A phenylalanine projects from a helix of the target, the Ladderlectin-like protein of Euteleosteomorpha, and two helices of a 92-residue minibinder gather around its ring. Glutamates share its helix, and nearby strands offer a nonpolar patch and an arginine.

Target sequence: PVLEEAAAPESRFNYCPDGWYSHNSRCFIVSNTASTWFSAEEHCTGLGAHLASATNPREYAFLQEITKRSGLSNAWLGGFRLQSRWMWIDSQGLYYTNWYSQSSSSSYPCMYLTTSNGWCNTQCTSSLRFICSKNPFTC

Starting binder sequence: SRARFLRKLAQAKREFRAQIADLSPNQRRRGLRLAALLYKVVKKEYKKMPVDETIQDIRDMNKIIAAYVRANPGDDGDAGDDELDDALFDNN

The two are predicted to dock like this:
Amino acid sequence: PVLEEAAAPESRFNYCPDGWYSHNSRCFIVSNTASTWFSAEEHCTGLGAHLASATNPREYAFLQEITKRSGLSNAWLGGFRLQSRWMWIDSQGLYYTNWYSQSSSSSYPCMYLTTSNGWCNTQCTSSLRFICSKNPFTC
Amino acid sequence: SRARFLRKLAQAKREFRAQIADLSPNQRRRGLRLAALLYKVVKKEYKKMPVDETIQDIRDMNKIIAAYVRANPGDDGDAGDDELDDALFDNN
């Protein structure tokens, strides 16, 4: 008989590790622990990832959904501000915005998602669970 | 200009290394890694804002990173690759 030449389906082309959600060619996971924003980014980099960006409305809705499924009402995202400019730590362009509330305080340069509304900012020292994102493995 | 930005960035990077020089090797490595990630992002955006404002933003963030690693002396991921982290920092 002819050898089965079918490659491992998703694991050979594009796949996310076990326990990660797949959305639009990116992988996402919601943390099991809460931490400060910088500690959260360090955690994500230890997984080969970054704190997640939300670059369009569908992606933000997806992040809201997985956050809600984890029993949470909010979670850190990878957005941060230097003076007047918001940026994503994963280097995605920050062109899409979806602020529910944005404080102008220089003390609040870290961004978090809410499951019911657009995103907000707060002190980076707050303790929140978080979402990591990375590119899928490919063959 | 790009040359002026890079010269000022190099100075800010030297200042950052001085700010963390008294910390443990693990704290220094983690600080360099975090700083390099931020520099990478800011370098993509610097053409959209004045050089001096951008460098001041970097200096402000350097102080935040230094304070963070000083307050958190290595709870997780302590075994790192110092050469890789130095390279990431120096290249960004």

That phenylalanine is target F38, and the patch comprises target F80, L82, M87 and the loop residue I89, with R85 close by. All structures and binding outcomes described here are computational predictions, not measurements. Each variant is built on the running best, which at first is the starting design.

## Variant 1: L34K

The replacement is L34K, and the predicted verdict is strongly destabilizing for binding. Binder L34, on helix 2, rests against target F38 and E42. With lysine there, the binder cannot be placed reliably, so its new contacts are unknown. A charge probably suits the aromatic ring poorly, even with a glutamate nearby. Leucine stays.

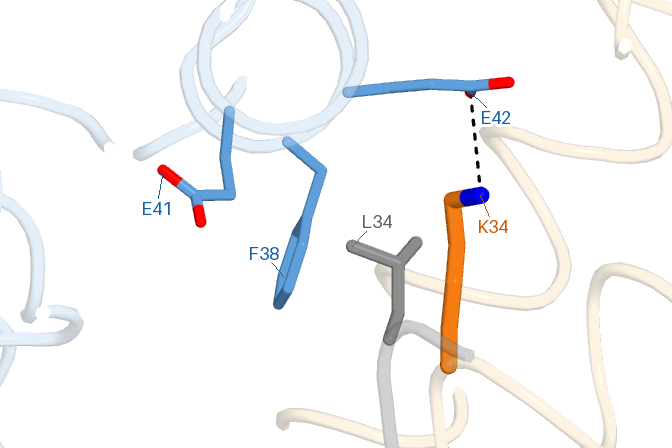
L34K beside target F38, E41 and E42, with the old side chain gray, the new one orange and target residues blue. Throughout, dashed lines are the polar contacts of just the one model drawn; the text follows the consensus of the predictions, so the two can differ.

## Variant 2: L34D and E45D

When L34D and E45D are modeled together, the complex is greatly destabilized. No dependable binding arrangement emerges. Aspartate at binder position 34 would bring a negative charge toward target E42, while shortening binder E45 could strain its salt bridge to target R85 and its contact with M87. Either could be responsible, and neither is kept.

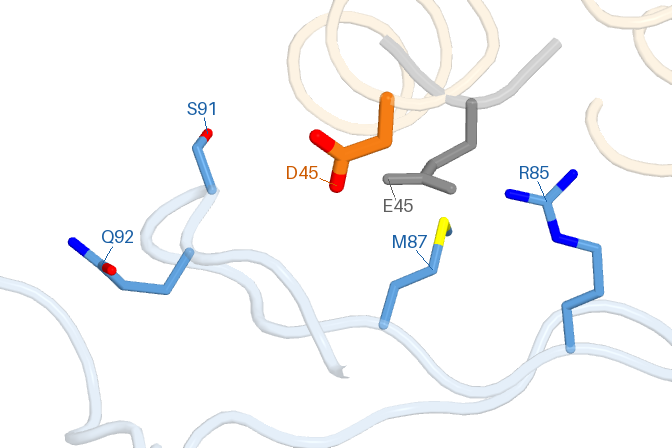
E45D with target R85, M87, S91 and Q92.

## Variant 3: L34N

As a result of L34N, some predicted affinity is lost. The asparagine still meets target F38 and forms a hydrogen bond to E42. That bond apparently does not repay the loss of leucine's nonpolar surface, and the starting design remains the running best.

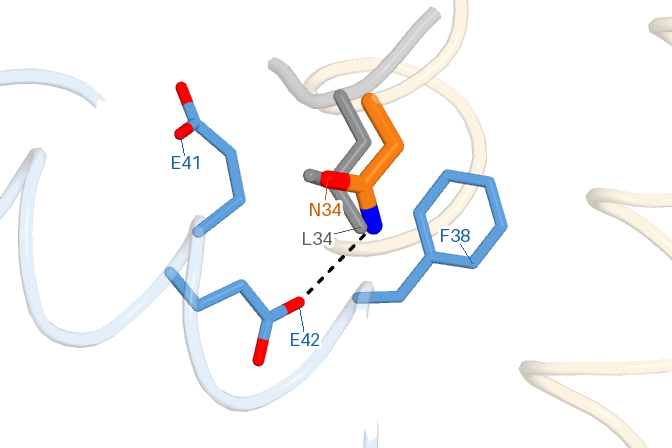
L34N with target F38, E41 and E42.

## Variant 4: L38I

After L38I, the binder is predicted to hold the target more tightly than the running best does. Both side chains lie against target F80 and I89 from helix 2, and binder Y46 now reaches target R85 and M87. Isoleucine branches closer to the backbone, which may seat the helix better on this nonpolar patch. L38I is carried forward.

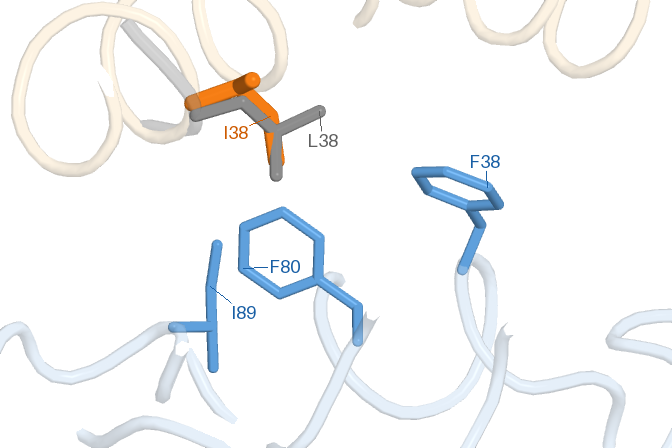
L38I with target F38, F80 and I89.

## Variant 5: I38K and I65V

Consider I38K with I65V. Relative to the running best, computed affinity is sharply lowered, and the binder's placement becomes uncertain. Binder I38 had nestled against target F80 and I89, whereas I65, on helix 3, only grazed target F38. Charge in the nonpolar patch is the likelier cause, though the pair does not isolate it. Both are dropped.

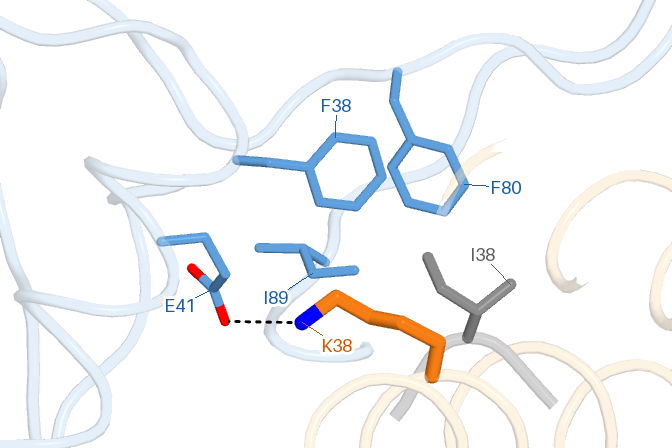
I38K with target F38, E41, F80 and I89.

## Variant 6: R30Y

For R30Y, the predicted verdict is strongly destabilizing. Binder R30, on helix 2, forms a salt bridge with target E42, while tyrosine merely brushes target F38, S39 and E42. Binder R33 picks up a bridge to E42 amid other new polar contacts, but binder L34, L37 and V41 lose touch with target E42, H50 and M87, respectively. The original bridge may help align the helix, and R30 stays.

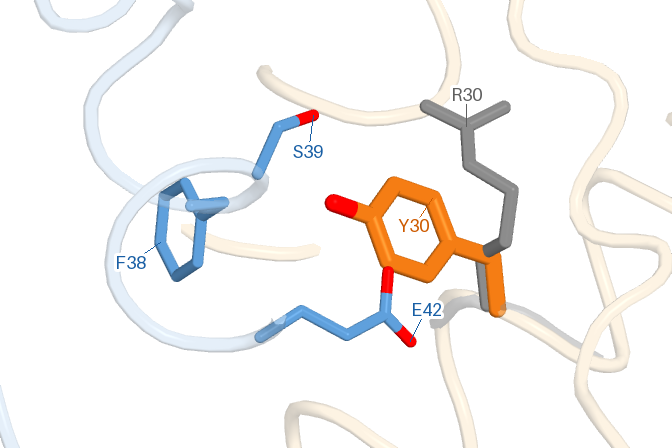
R30Y with target F38, S39 and E42, the old binder superimposed on the new pose.

## Variant 7: L34R

When L34R is modeled, the complex is severely destabilized. Arginine could in principle pair with target E42, but no trustworthy structure results. Like lysine, it is probably a poor substitute for a compact nonpolar group against target F38. It is not kept.

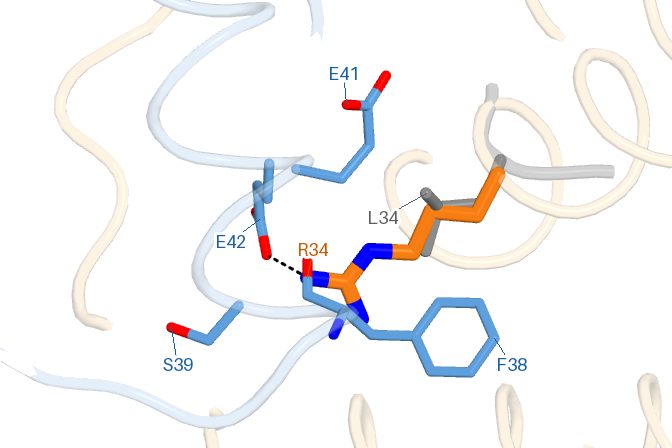
L34R with target F38, S39, E41 and E42.

## Variant 8: L34N alongside I38

As a result of L34N, now in the binder carrying I38, much predicted affinity is lost. Asparagine touches target F38 and E42 and again hydrogen-bonds to the glutamate, while binder V41 loses contact with target S91. In both backgrounds, the hydrogen bond seems a poor trade for leucine's fit. The running best is unchanged.

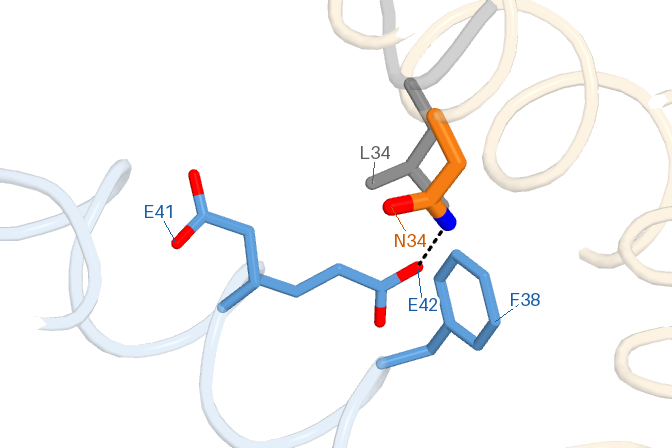
L34N with target F38, E41 and E42.

## Variant 9: L34I

After L34I, the binder is expected to hold on far more loosely than the running best does. Isoleucine keeps the contacts with target F38 and E42, although binder Y68 parts from target S39. These contacts hardly explain so large a loss. The position may need leucine's particular shape as well as its hydrophobicity, and L34 is retained.

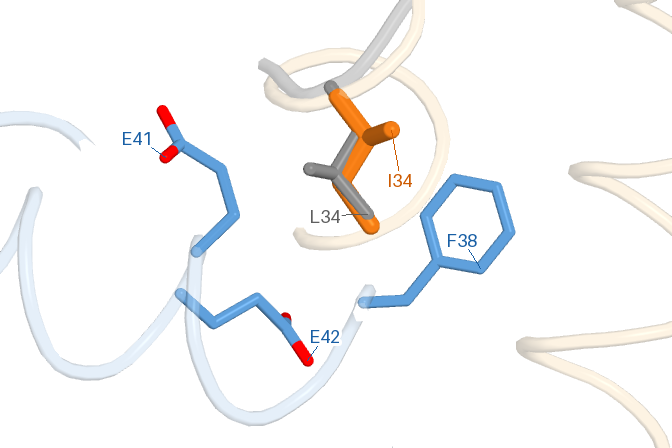
L34I with target F38, E41 and E42.

## Variant 10: M49L

Consider M49L. Predicted affinity falls below that of the running best. Binder M49, in the loop between helices 2 and 3, lies against target R85, which leucine scarcely reaches. Binder Y68 also loses target S39. Methionine's longer, flexible chain probably follows the arginine better, and it stays.

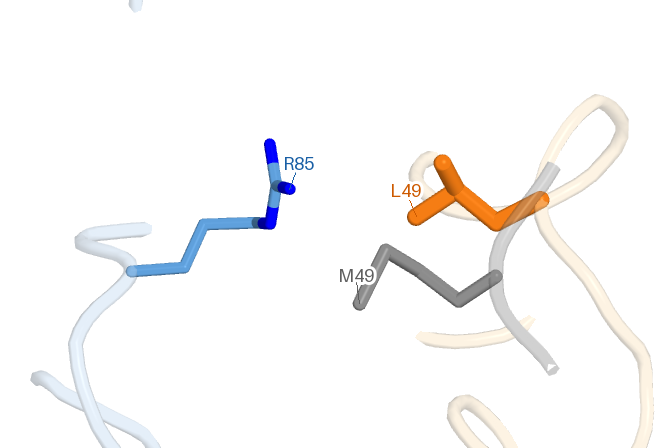
M49L with target R85.

## Variant 11: K40F and V41T

The replacements are K40F and V41T, and the computed verdict is destabilizing. Phenylalanine makes fuller contact with target S91 than binder K40 did. Threonine keeps valine's contacts with target F80 and M87 and hydrogen-bonds to S91, but gives up I89. Binder Y46 also leaves target R85 and M87. A hydroxyl may be unwelcome in the nonpolar patch, but the two effects cannot be separated. Neither replacement is kept.

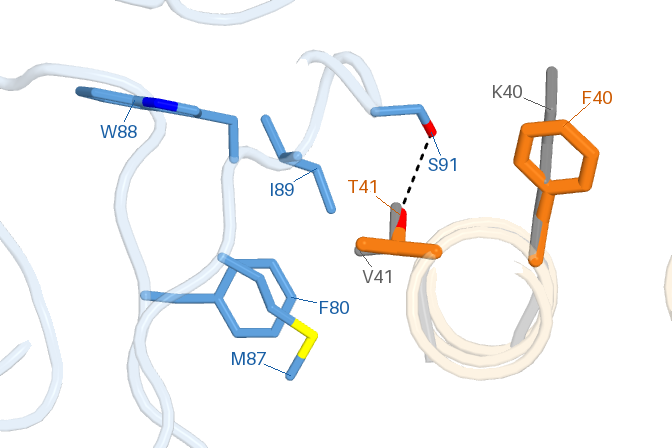
V41T and K40F with target F80, M87, W88, I89 and S91.

## Variant 12: D57G

When D57G is modeled, the complex is stabilized. Binder D57, on helix 3, leans on target L82, whereas glycine only skims L82 and Q83. Binder E53 and Q56 now meet target Q83, and E53 hydrogen-bonds to target S84, although binder Y46 loses target R85 and M87. Glycine usually costs helix stability, but removing the side chain here may let its neighbors approach the target loop. D57G joins the running best.

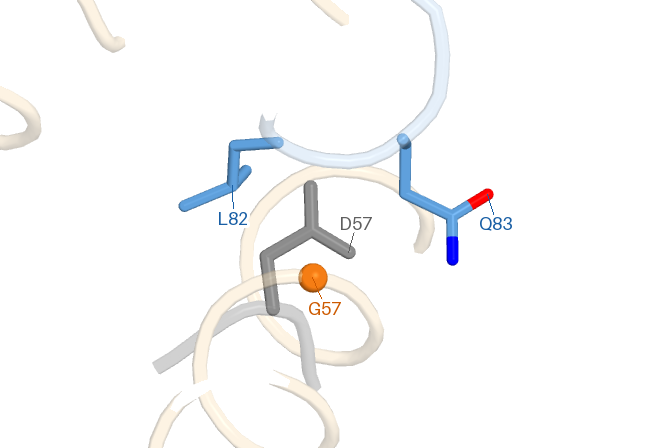
D57G with target L82 and Q83.

## Variant 13: T54M and I64M

As a result of T54M and I64M, predicted affinity is gained. Binder T54 had only slight contact with target L82, while M54 settles against target M87. Binder M64 keeps isoleucine's contact with target F38 and extends to P109 and C124. Elsewhere, binder M61 regains target L82 and binder V42 loses target M87. The longer side chains plausibly give helix 3 more nonpolar surface to cover, though neither can be credited alone. Both are carried forward.

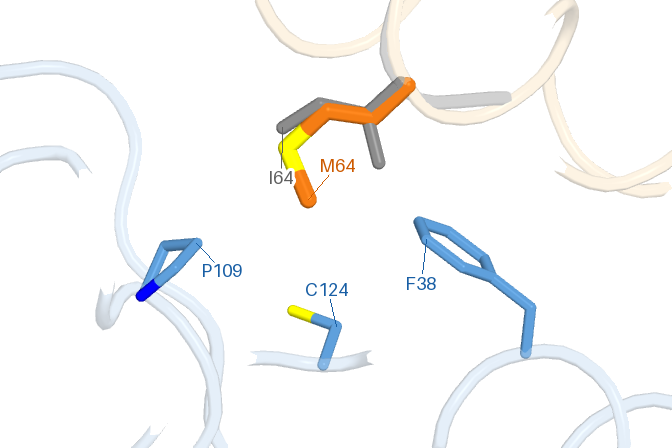
I64M with target F38, P109 and C124.

## Variant 14: G57D and L88S

After G57D and L88S, the modeled hold on the target is far looser than that of the running best. The restored aspartate contacts target L82 and Q83 more fully than glycine, but target R85 loses its salt bridge with binder E45 and its contact with binder K48. Binder position 88, on helix 4, has no lasting target contact with either side chain. Aspartate may displace the interface, or serine may disturb the binder's own fold. Both are set aside.

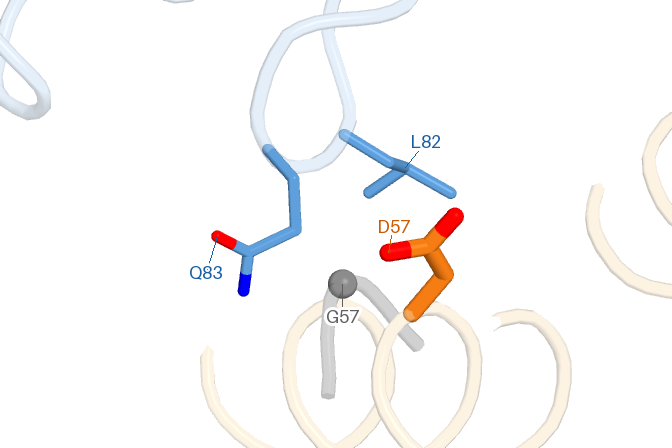
G57D with target L82 and Q83.

## Variant 15: I38S and G57W

Consider I38S with G57W. Relative to the running best, predicted affinity is greatly lowered. Tryptophan spreads across target L82, Q83, R85 and M87, well beyond glycine's reach, but serine gives up isoleucine's contacts with target F80 and I89. Binder L37, V41 and E45 also lose target E41, F80 and M87, respectively. Lost nonpolar contact, added bulk or both may unseat helix 2. Neither replacement is kept.

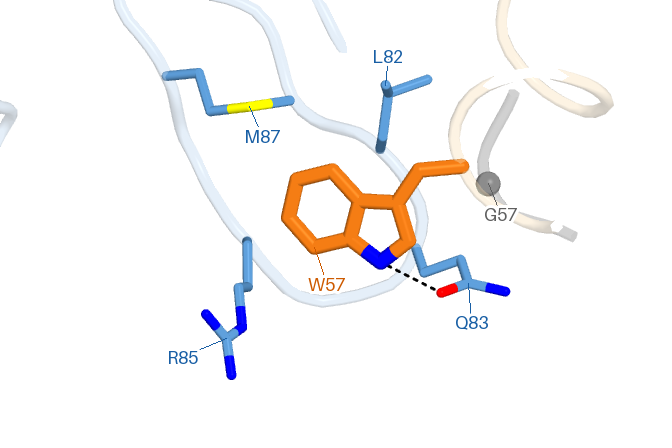
G57W with target L82, Q83, R85 and M87, the old binder superimposed on the new pose.

## Variant 16: L34Y and Q56F

For L34Y with Q56F, the predicted verdict is strongly destabilizing. Tyrosine touches and hydrogen-bonds to target E42 but lacks leucine's contacts with target F38 and E41. Binder F56 meets target Q83, as glutamine did. Binder R30 and Y68 no longer press against target E42, and binder D60 loses its hydrogen bond to target Q83. A misfit at position 34 would agree with the earlier variants, though Q56F may contribute. Both are dropped.

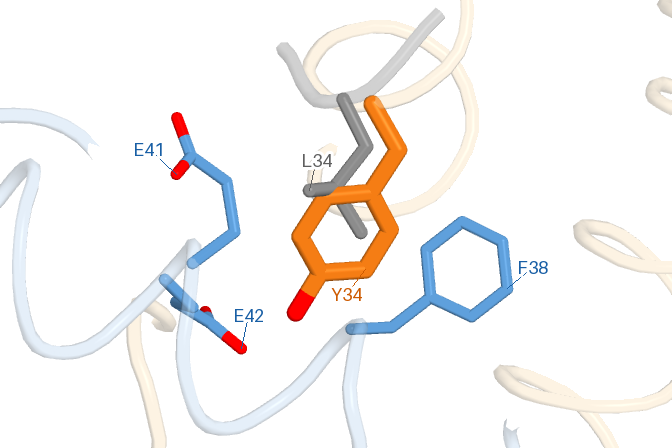
L34Y with target F38, E41 and E42.

## The overall best

The best design is variant 13, which carries L38I, T54M, D57G and I64M. It is predicted to bind far better than the starting design, and its interface is modeled with confidence.

Final binder sequence: SRARFLRKLAQAKREFRAQIADLSPNQRRRGLRLAALIYKVVKKEYKKMPVDEMIQGIRDMNKMIAAYVRANPGDDGDAGDDELDDALFDNN

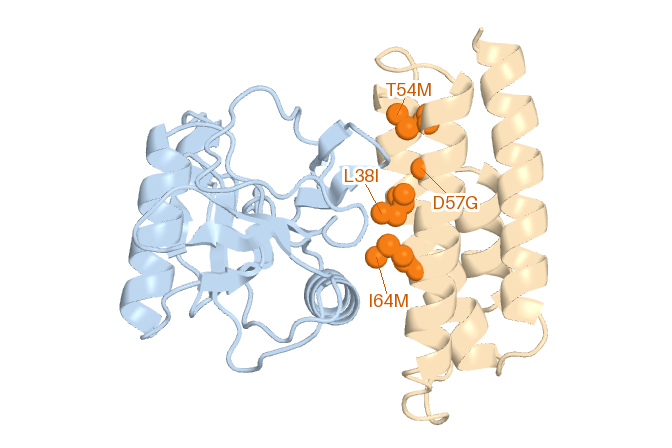
The whole final complex, with the target pale blue, the binder pale orange and side chains that differ from the start as orange spheres.

## What this target wants

The predictions favor a closely fitted nonpolar face on binder helix 2: leucine at 34 against target F38, isoleucine at 38 against target F80 and I89, and valine at 41 over the same patch and M87. Salt bridges flank this face, from binder R30 to target E42 and from binder E45 to target R85, with binder M49 lying against that arginine.

On helix 3, they favor glycine at 57 beside target L82 and Q83, and methionines at 54 and 64, tested only as a pair, reaching target M87 and the surface formed by F38, P109 and C124. Binder M61, I65 and Y68 complete the setting around target F38.

The predictions argue against charged, polar or differently branched residues at binder position 34, tyrosine at 30 and leucine at 49. With less certainty, because the evidence comes from paired replacements, they also disfavor polar side chains at 38 and 41 and bulk at 57. In these models, a new hydrogen bond does not make up for a lost nonpolar fit.